# A nanobody interface with a DUF7673 domain

The starting design is a 118-residue nanobody (VHH) that sets all three CDR loops against its target, a DUF7673 domain-containing protein from Pseudomonadota.

Target sequence: MRPDQMTATERAALERLLEHARGDTHQSRRVADFLLAWWNAGACGAYDLTTGWAVDEAIAEDLCVVFRLATRANSYPDTLGYGPQFEAVVRSWRPELVKEH

Starting design: QVQLQESGGGLVQAGGSLRLSCAASAANFGLYSFGWYRQAPGKERAAAAAADHHGQTTAADSVKGRFTISRDNAKNTVYLQMNSLKPEDTAVYYCAARFRFNPDVVYWGQGTQVTVSS

Structure prediction before any mutation:
Amino acid sequence: MRPDQMTATERAALERLLEHARGDTHQSRRVADFLLAWWNAGACGAYDLTTGWAVDEAIAEDLCVVFRLATRANSYPDTLGYGPQFEAVVRSWRPELVKEH
Amino acid sequence: QVQLQESGGGLVQAGGSLRLSCAASAANFGLYSFGWYRQAPGKERAAAAAADHHGQTTAADSVKGRFTISRDNAKNTVYLQMNSLKPEDTAVYYCAARFRFNPDVVYWGQGTQVTVSS
């Protein structure tokens, strides 16, 4: 998928989730876990669907939109132009992974 | 710090195949990109194939359709499958690695010789 094939609704949902992941709350962590499972599940962990029970309804709706996006895109967020933003999520929520040790 | 060890080189007749291996000693192997480079006598080292940390691959035009890079994250190993080999593929082949979060540093293996006879 090219970035211009992304709908305005999908782009807005993804950007809201990326902003939530910049926070330091329990919900921020759950959003980060979702995003990073798309970015690299092998390194960052898979997503536990039951964590969606503990997020606000607006976040849960955005998770559904972005899950559909990730499924139909058949590509990683880097290819959609979100590489730096997802790397920031890794630095915040998986800091051990940014070290080579 | 990453150490890379290539193996699988040797002498092969034109039209033949070889599979090169690169064993990597890396924590977080899945966050490295890898490449195979080659250097023929009297020439500069040139990229042959690369695999990013998602497993997406590229290949130089001169080897497209003949060489395939792959990675096995469970075994911390990168492969180069070389098919339909030609005498011009004769070179020392090097494995290289780059960490996603320190991309200016490149780690190199010692190289393995591939010789293709006509």
């Amino acid at each position: 998928m090219r970035p211009d094939q992304m709908t305005a609704t999908e782009r807005a949902a993804l950007e809201r989730l990326l902003e939530h992941a910049r926070g330091d709350t329990h919900q921020s962590r759950r959003v980060a876990d979702f995003l990073l499972a798309w970015w690299n599940a092998g390194a960052c962990g898979a997503y536990d669907l039951t964590t969606g029970w503990a997020v606000d309804e607006a976040i849960a709706e955005d998770l559904c939109v972005v899950f559909r996006l990730a499924t139909r895109a058949n590509s990683y967020p880097d290819t959609l132009g979100y590489g730096p933003q997802f790397e920031a999520v890794v630095r915040s929520w998986r800091p051990e992974l940014v070290k080579e040790h | 710090q990453v150490q890379l060890q290539e193996s699988g080189g040797g002498l092969v007749q034109a039209g033949g195949s070889l599979r090169l291996s690169c064993a990597a000693s890396a924590a977080n192997f899945g966050l490295y990109s890898f490449g195979w480079y080659r250097q023929a006598p009297g020439k500069e080292r040139a990229a042959a194939a690369a695999a990013d940390h998602h497993g997406q691959t590229t290949a130089a035009d001169s080897v497209k359709g003949r060489f395939t890079i792959s990675r096995d994250n469970a075994k911390n190993t990168v492969y180069l499958q070389m098919n339909s080999l030609k005498p011009e593929d004769t070179a020392v082949y090097y494995c290289a690695a780059r960490f996603r979060f320190n991309p200016d540093v490149v780690y190199w293996g010692q190289g393995t010789q591939v010789t293709v006879s006509s």

Residues are numbered sequentially along each chain, not by an antibody scheme. All structures are modelled, and binding effects are predicted from them rather than measured.

In CDR1, binder N28 meets target L97 and K99, while binder L31 rests against target W39, A43 and L97. CDR2 covers target W39, Y76 and D78. In CDR3, binder R100 pairs with target D78 and E87, and binder F101 lies among target W39, E87, V90, R91 and V98.

## CDR3 and the surface around target E87

The first variant combines H to K at position 54, F to Y at position 101 and Y to N at position 107: predicted binding falls far below that of the start. Binder H54 originally hydrogen-bonds to target D78 and the W39 backbone, and binder Y107 to target E100. The variant cannot be placed reliably, so the fate of these bonds is unknown.

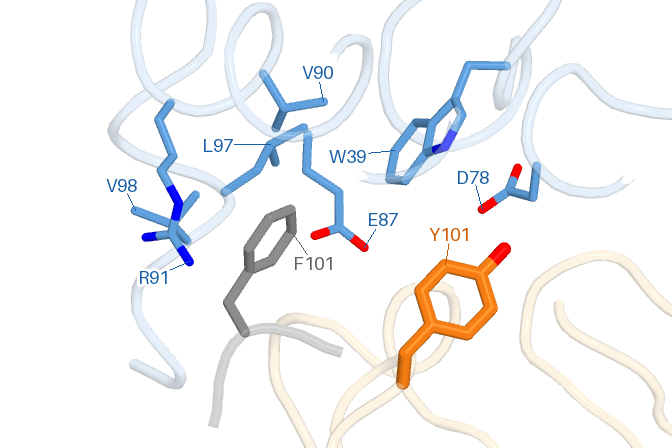
Binder F to Y at position 101, overlaid on the earlier pose, with the old side chain gray, the new orange, and target residues including W39, V90 and V98 blue. Throughout, dashed lines are the polar contacts of just the one model drawn; the description keeps to bonds found in a majority of the models.

With A to S at position 27, G to N at position 30 and F to W at position 101, the target is predicted to be engaged far worse than by the start. No dependable pose emerges. Tryptophan may be too bulky for the site of binder F101, although the CDR1 replacements could also be responsible.

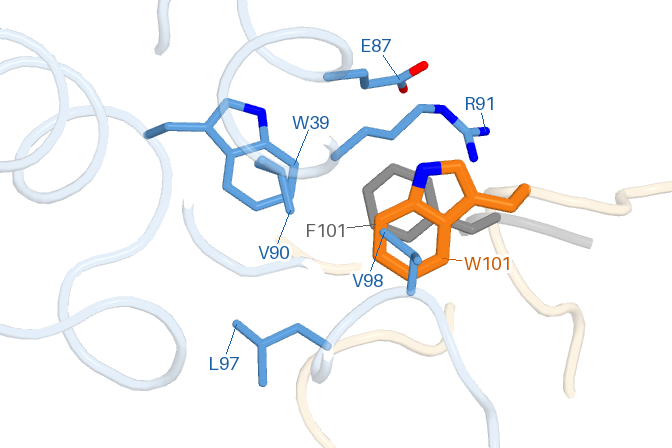
Binder F to W at position 101, overlaid on the earlier pose near target W39, V90 and V98.

Once G to R at position 30, R to K at position 98 and F to L at position 101 are made, the computed interaction is roughly preserved, and the start is retained. Binder L101 keeps target E87 and V98, gives up W39 and V90, and hydrogen-bonds through its backbone to target R91. Binder R30 reaches target G42 and A43, binder A27 gains a backbone bond to target E100, and binder K98 makes no lasting contact. These gains may offset lost CDR2 contacts with target W39 and D78.

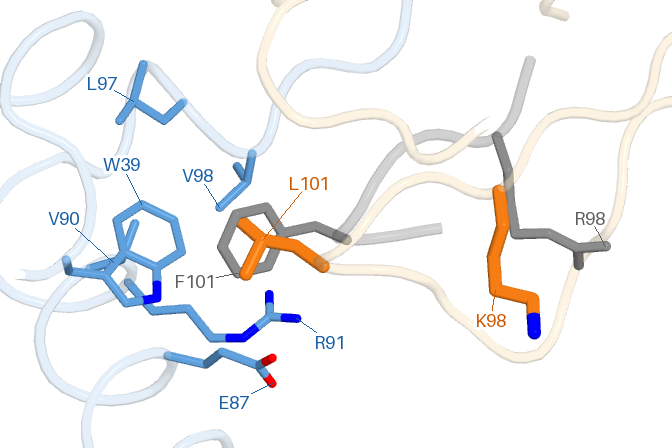
Binder F to L at position 101 and R to K at position 98, with target E87, R91 and V98.

With R to E at position 100, the modelled complex seems more tightly bound, making this the best design so far. The binder loses its salt bridges to target D78 and E87, and its new glutamate lies against target W39, close to the like charge of E87. That exchange would ordinarily look unfavorable, so the contacts do not readily explain the gain.

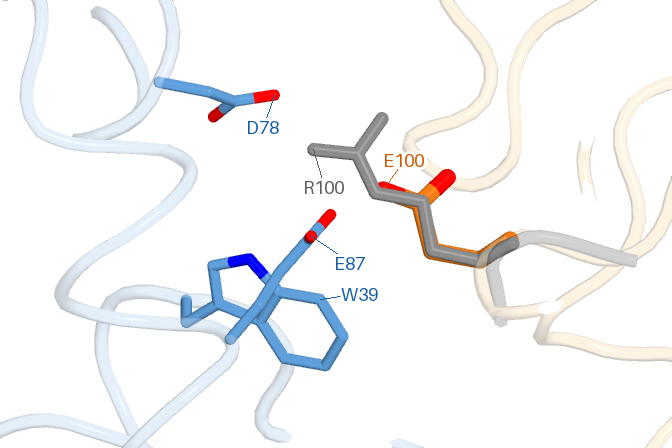
Binder R to E at position 100, beside target W39, D78 and E87.

## The loops around target W39

The next variant carries G to Y at position 30, H to Y at position 53 and Q to Y at position 56: predicted binding is down against the best design so far. Binder Y30 reaches target G42 and A43, binder Y53 adds a hydrogen bond to target D78, and binder Y56 stays against target Y76. Binder E100, however, loses target W39. The added aromatic contacts apparently do not repay the cost of accommodating them.

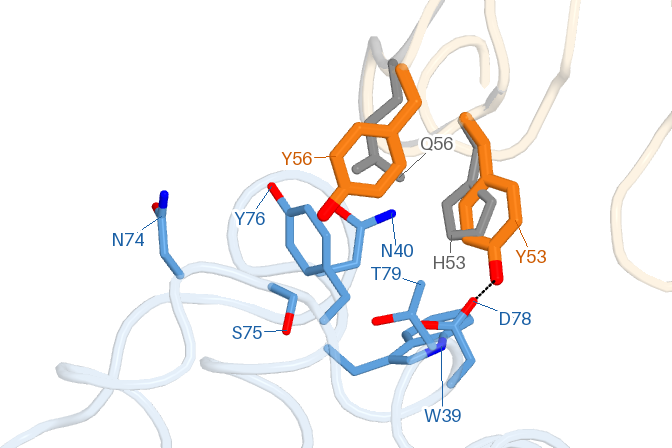
Binder H to Y at position 53 and Q to Y at position 56, near target W39, Y76 and D78.

With A to T at position 27, G to S at position 30 and F to Y at position 101, predicted engagement is far worse, and the pose is uncertain. Tyrosine at binder position 101 again accompanies a large loss. Its hydroxyl may suit the greasy surroundings of target W39, V90 and V98 poorly, though neither variant isolates it.

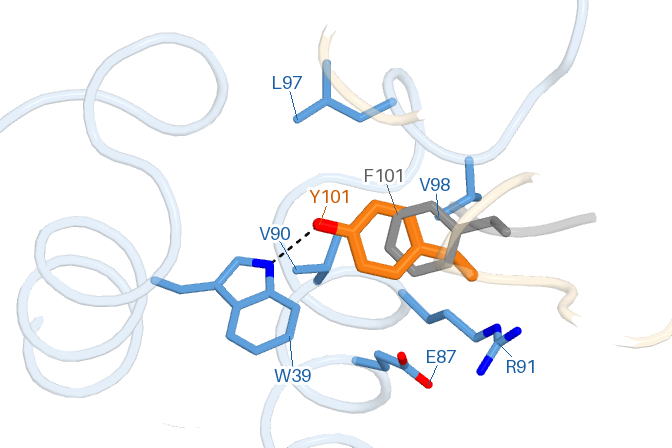
Binder F to Y at position 101, among target W39, V90 and V98.

Once H to F at position 53, E to H at position 100 and V to T at position 105 are made, the computed interaction is strengthened, and all three are carried forward. Binder H100 keeps contact with target W39 and hydrogen-bonds to target E87, plausibly relieving charge repulsion. Binder F53 offers target W39 a less polar ring, while position 105 makes no persistent contact before or after. Their contributions cannot be separated.

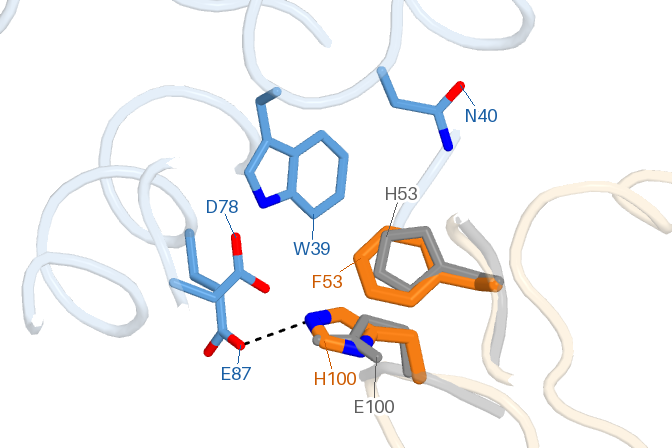
Binder E to H at position 100 and H to F at position 53, with target W39, D78 and E87.

With G to I at position 30, L to I at position 31 and Y to L at position 32, the modelled complex seems more loosely bound. Binder I30 reaches target G42 and A43, but binder I31 keeps only target W39, perhaps because its branching differs from leucine's. Binder L32 cannot make the tyrosine's hydrogen bond to target E100. CDR3 gains contacts with target L97 and E100, but binder H100 loses target W39.

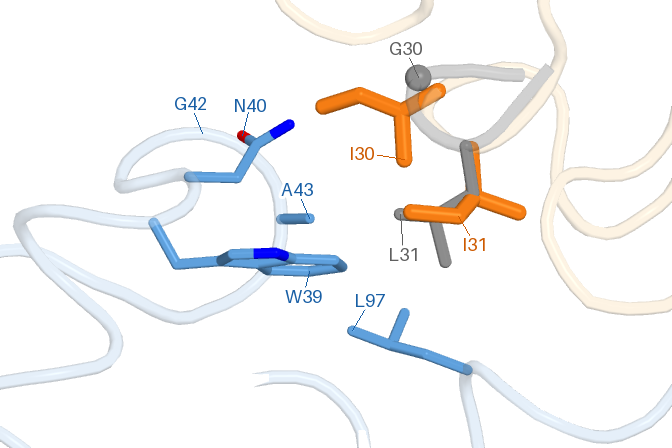
Binder L to I at position 31 and G to I at position 30, near target W39, A43 and L97.

Another variant brings H to R at position 54, F to H at position 99 and F to L at position 101: predicted binding is up, and it becomes the best design so far. Binder R54 retains the bond to the target W39 backbone and turns the hydrogen bond with target D78 into a salt bridge. Binder H99 bonds to the target L97 backbone, and binder L101 trades some packing for a backbone bond to target R91.

Elsewhere, binder A27 and N28 gain bonds to the target backbone, and binder V2 meets target E100. This polar network may outweigh contacts lost by binder L31, Y32 and H100, but no single replacement can be credited.

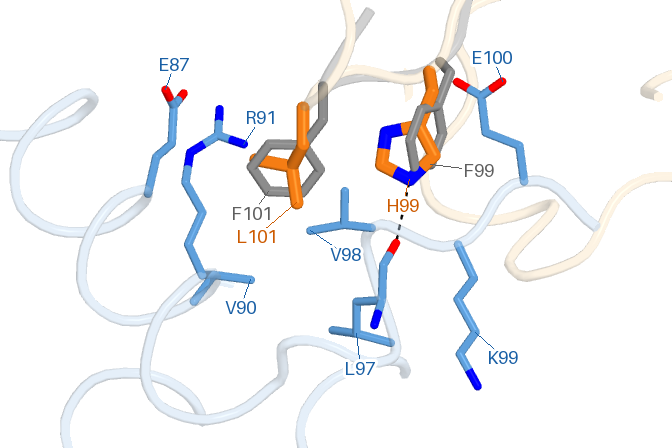
Binder F to L at position 101 and F to H at position 99, with target E87, R91, L97 and E100.

## Target D78 and the C-terminal segment

With N to S at position 28, R to G at position 54 and L to T at position 101, the target is predicted to be engaged far worse than by the best design so far. The placement is unresolved, but glycine cannot form the salt bridge to target D78, and serine is probably too short to reproduce the bonds from binder N28 to the backbone of target E96, L97 and K99.

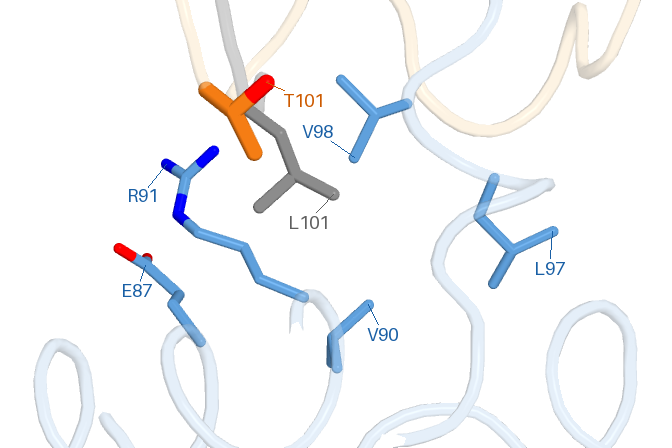
Binder L to T at position 101, overlaid on the earlier pose near target E87 and R91.

Once R to I at position 54 is made alone, the computed interaction is severely undermined. Isoleucine still touches target Y76 but cannot bond to target D78 or the W39 backbone. The nanobody shifts, and binder V2 and A27 lose contacts with the target's C terminus. The polar bonds at position 54 therefore appear to steady the whole pose.

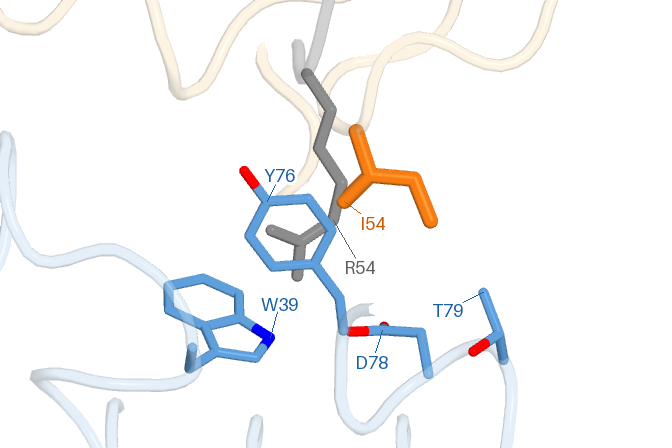
Binder R to I at position 54, beside target W39, Y76 and D78.

With A to S at position 26, the modelled complex seems far more loosely bound. The alanine only grazes target E100, and the serine has no stable partner. Binder V2 loses target E100, while binder A27 loses its backbone bond to that residue and its contact with target H101. Although binder L31, H100 and L101 gain packing, the hydroxyl may disturb how CDR1 lies against the target's tail.

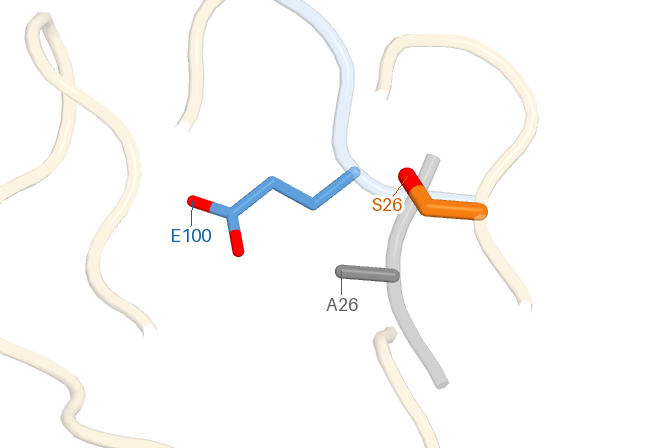
Binder A to S at position 26, with target E100.

The next variant has R to N at position 54, N to I at position 102 and V to E at position 106: predicted binding drops steeply, leaving no trustworthy pose. Asparagine lacks the charge to pair with target D78, and isoleucine lacks the amide of binder N102, which bonds to target E100 and the V98 backbone. Either could matter, while binder V106 has no regular target contact to lose.

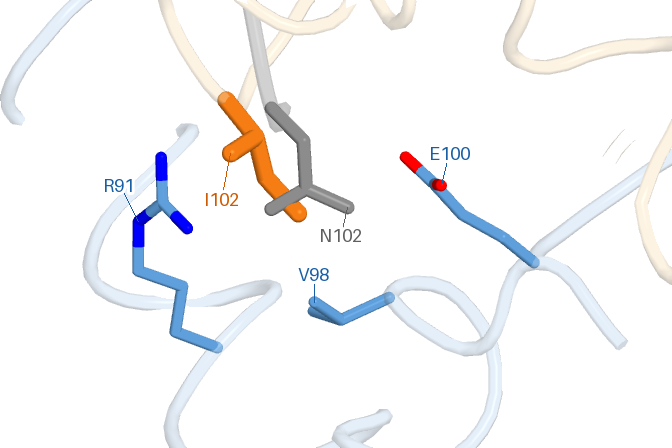
Binder N to I at position 102, overlaid on the earlier pose near target R91, V98 and E100.

With L to V at position 31, F to V at position 53 and L to E at position 101, predicted engagement is far poorer. The model settles on no clear arrangement. Both valines would offer less surface to target W39, and the glutamate would put a negative charge near target E87.

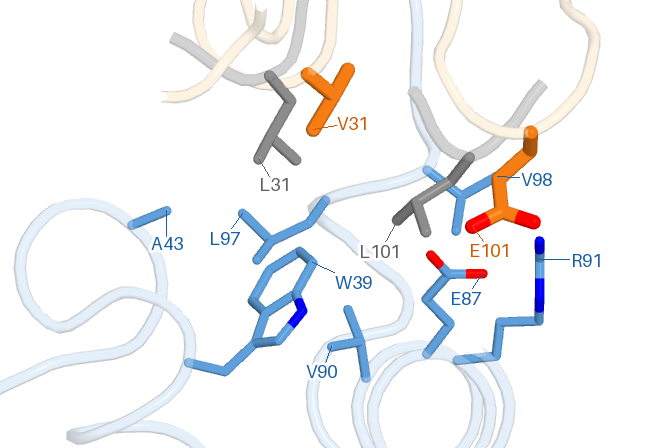
Binder L to E at position 101 and L to V at position 31, overlaid on the earlier pose with target W39, E87 and L97.

Once A to Y at position 27, N to T at position 28 and R to L at position 54 are made, the computed interaction is greatly weakened and its geometry uncertain. Leucine cannot pair with target D78, while the bulky tyrosine and shorter threonine may disrupt the bonds between CDR1 and the target backbone.

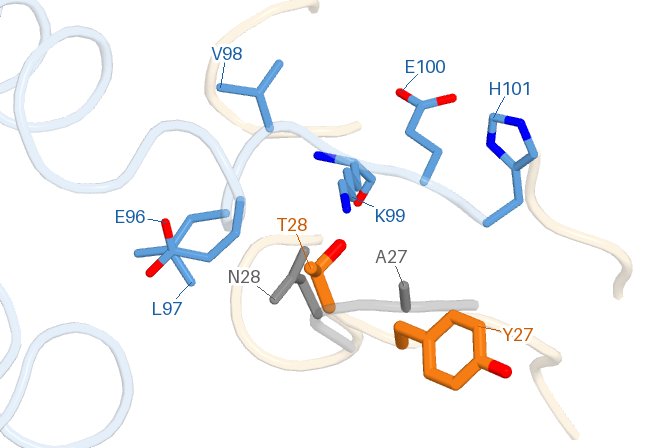
Binder N to T at position 28 and A to Y at position 27, overlaid on the earlier pose along target E96 to H101.

With A to S at position 27, R to Y at position 54 and N to S at position 102, the modelled complex seems much more loosely bound. No reliable pose is available to explain this. Tyrosine removes the positive charge facing target D78, and binder S102 may fall short of target V98 and E100.

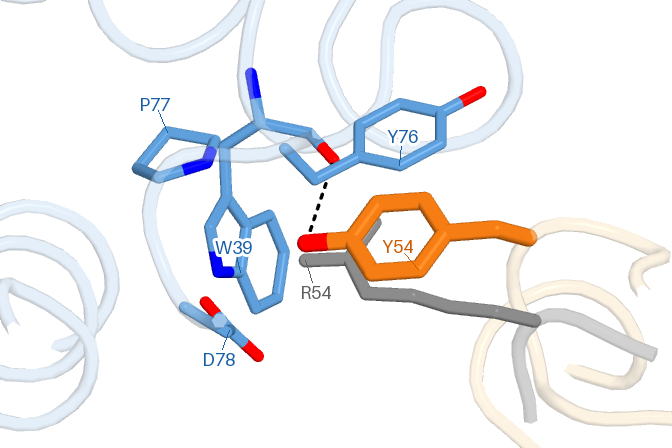
Binder R to Y at position 54, overlaid on the earlier pose near target W39, Y76 and D78.

## The interface as a whole

The best design overall is the ninth variant, which differs from the start by binder F53, R54, H99, H100, L101 and T105. It is predicted to bind far better than the start, and its interface is modelled with confidence.

Final design: QVQLQESGGGLVQAGGSLRLSCAASAANFGLYSFGWYRQAPGKERAAAAAADFRGQTTAADSVKGRFTISRDNAKNTVYLQMNSLKPEDTAVYYCAARHHLNPDTVYWGQGTQVTVSS

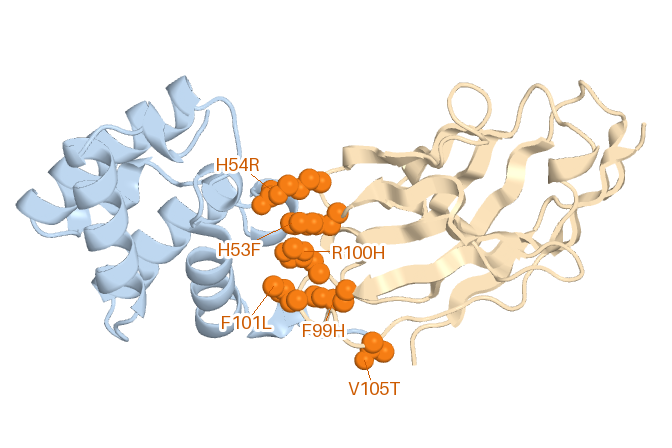
The final complex, with the target pale blue, the binder pale orange and side chains that differ from the start as orange spheres.

The predictions favor a binder that holds both the W39–D78 patch and the C-terminal segment of the target. At the patch, they favor a long, positive hydrogen-bond donor at binder position 54, with hydrophobic L31 and F53 against target W39. Along the C-terminal segment, they favor small alanines at binder positions 26 and 27, and hydrogen-bonding side chains in binder N28, H99, N102 and Y107. Near target E87, histidine appears to suit binder position 100, and leucine or phenylalanine position 101.

The clearest things to avoid, each tested alone, are isoleucine at binder position 54, serine at 26 and, in the starting background, arginine at 100. Combined replacements argue more tentatively against tyrosine, tryptophan, threonine or glutamate at binder position 101, and against shortening the asparagines at 28 and 102. Enlarging binder G30 can add contacts, but it never accompanies a predicted gain.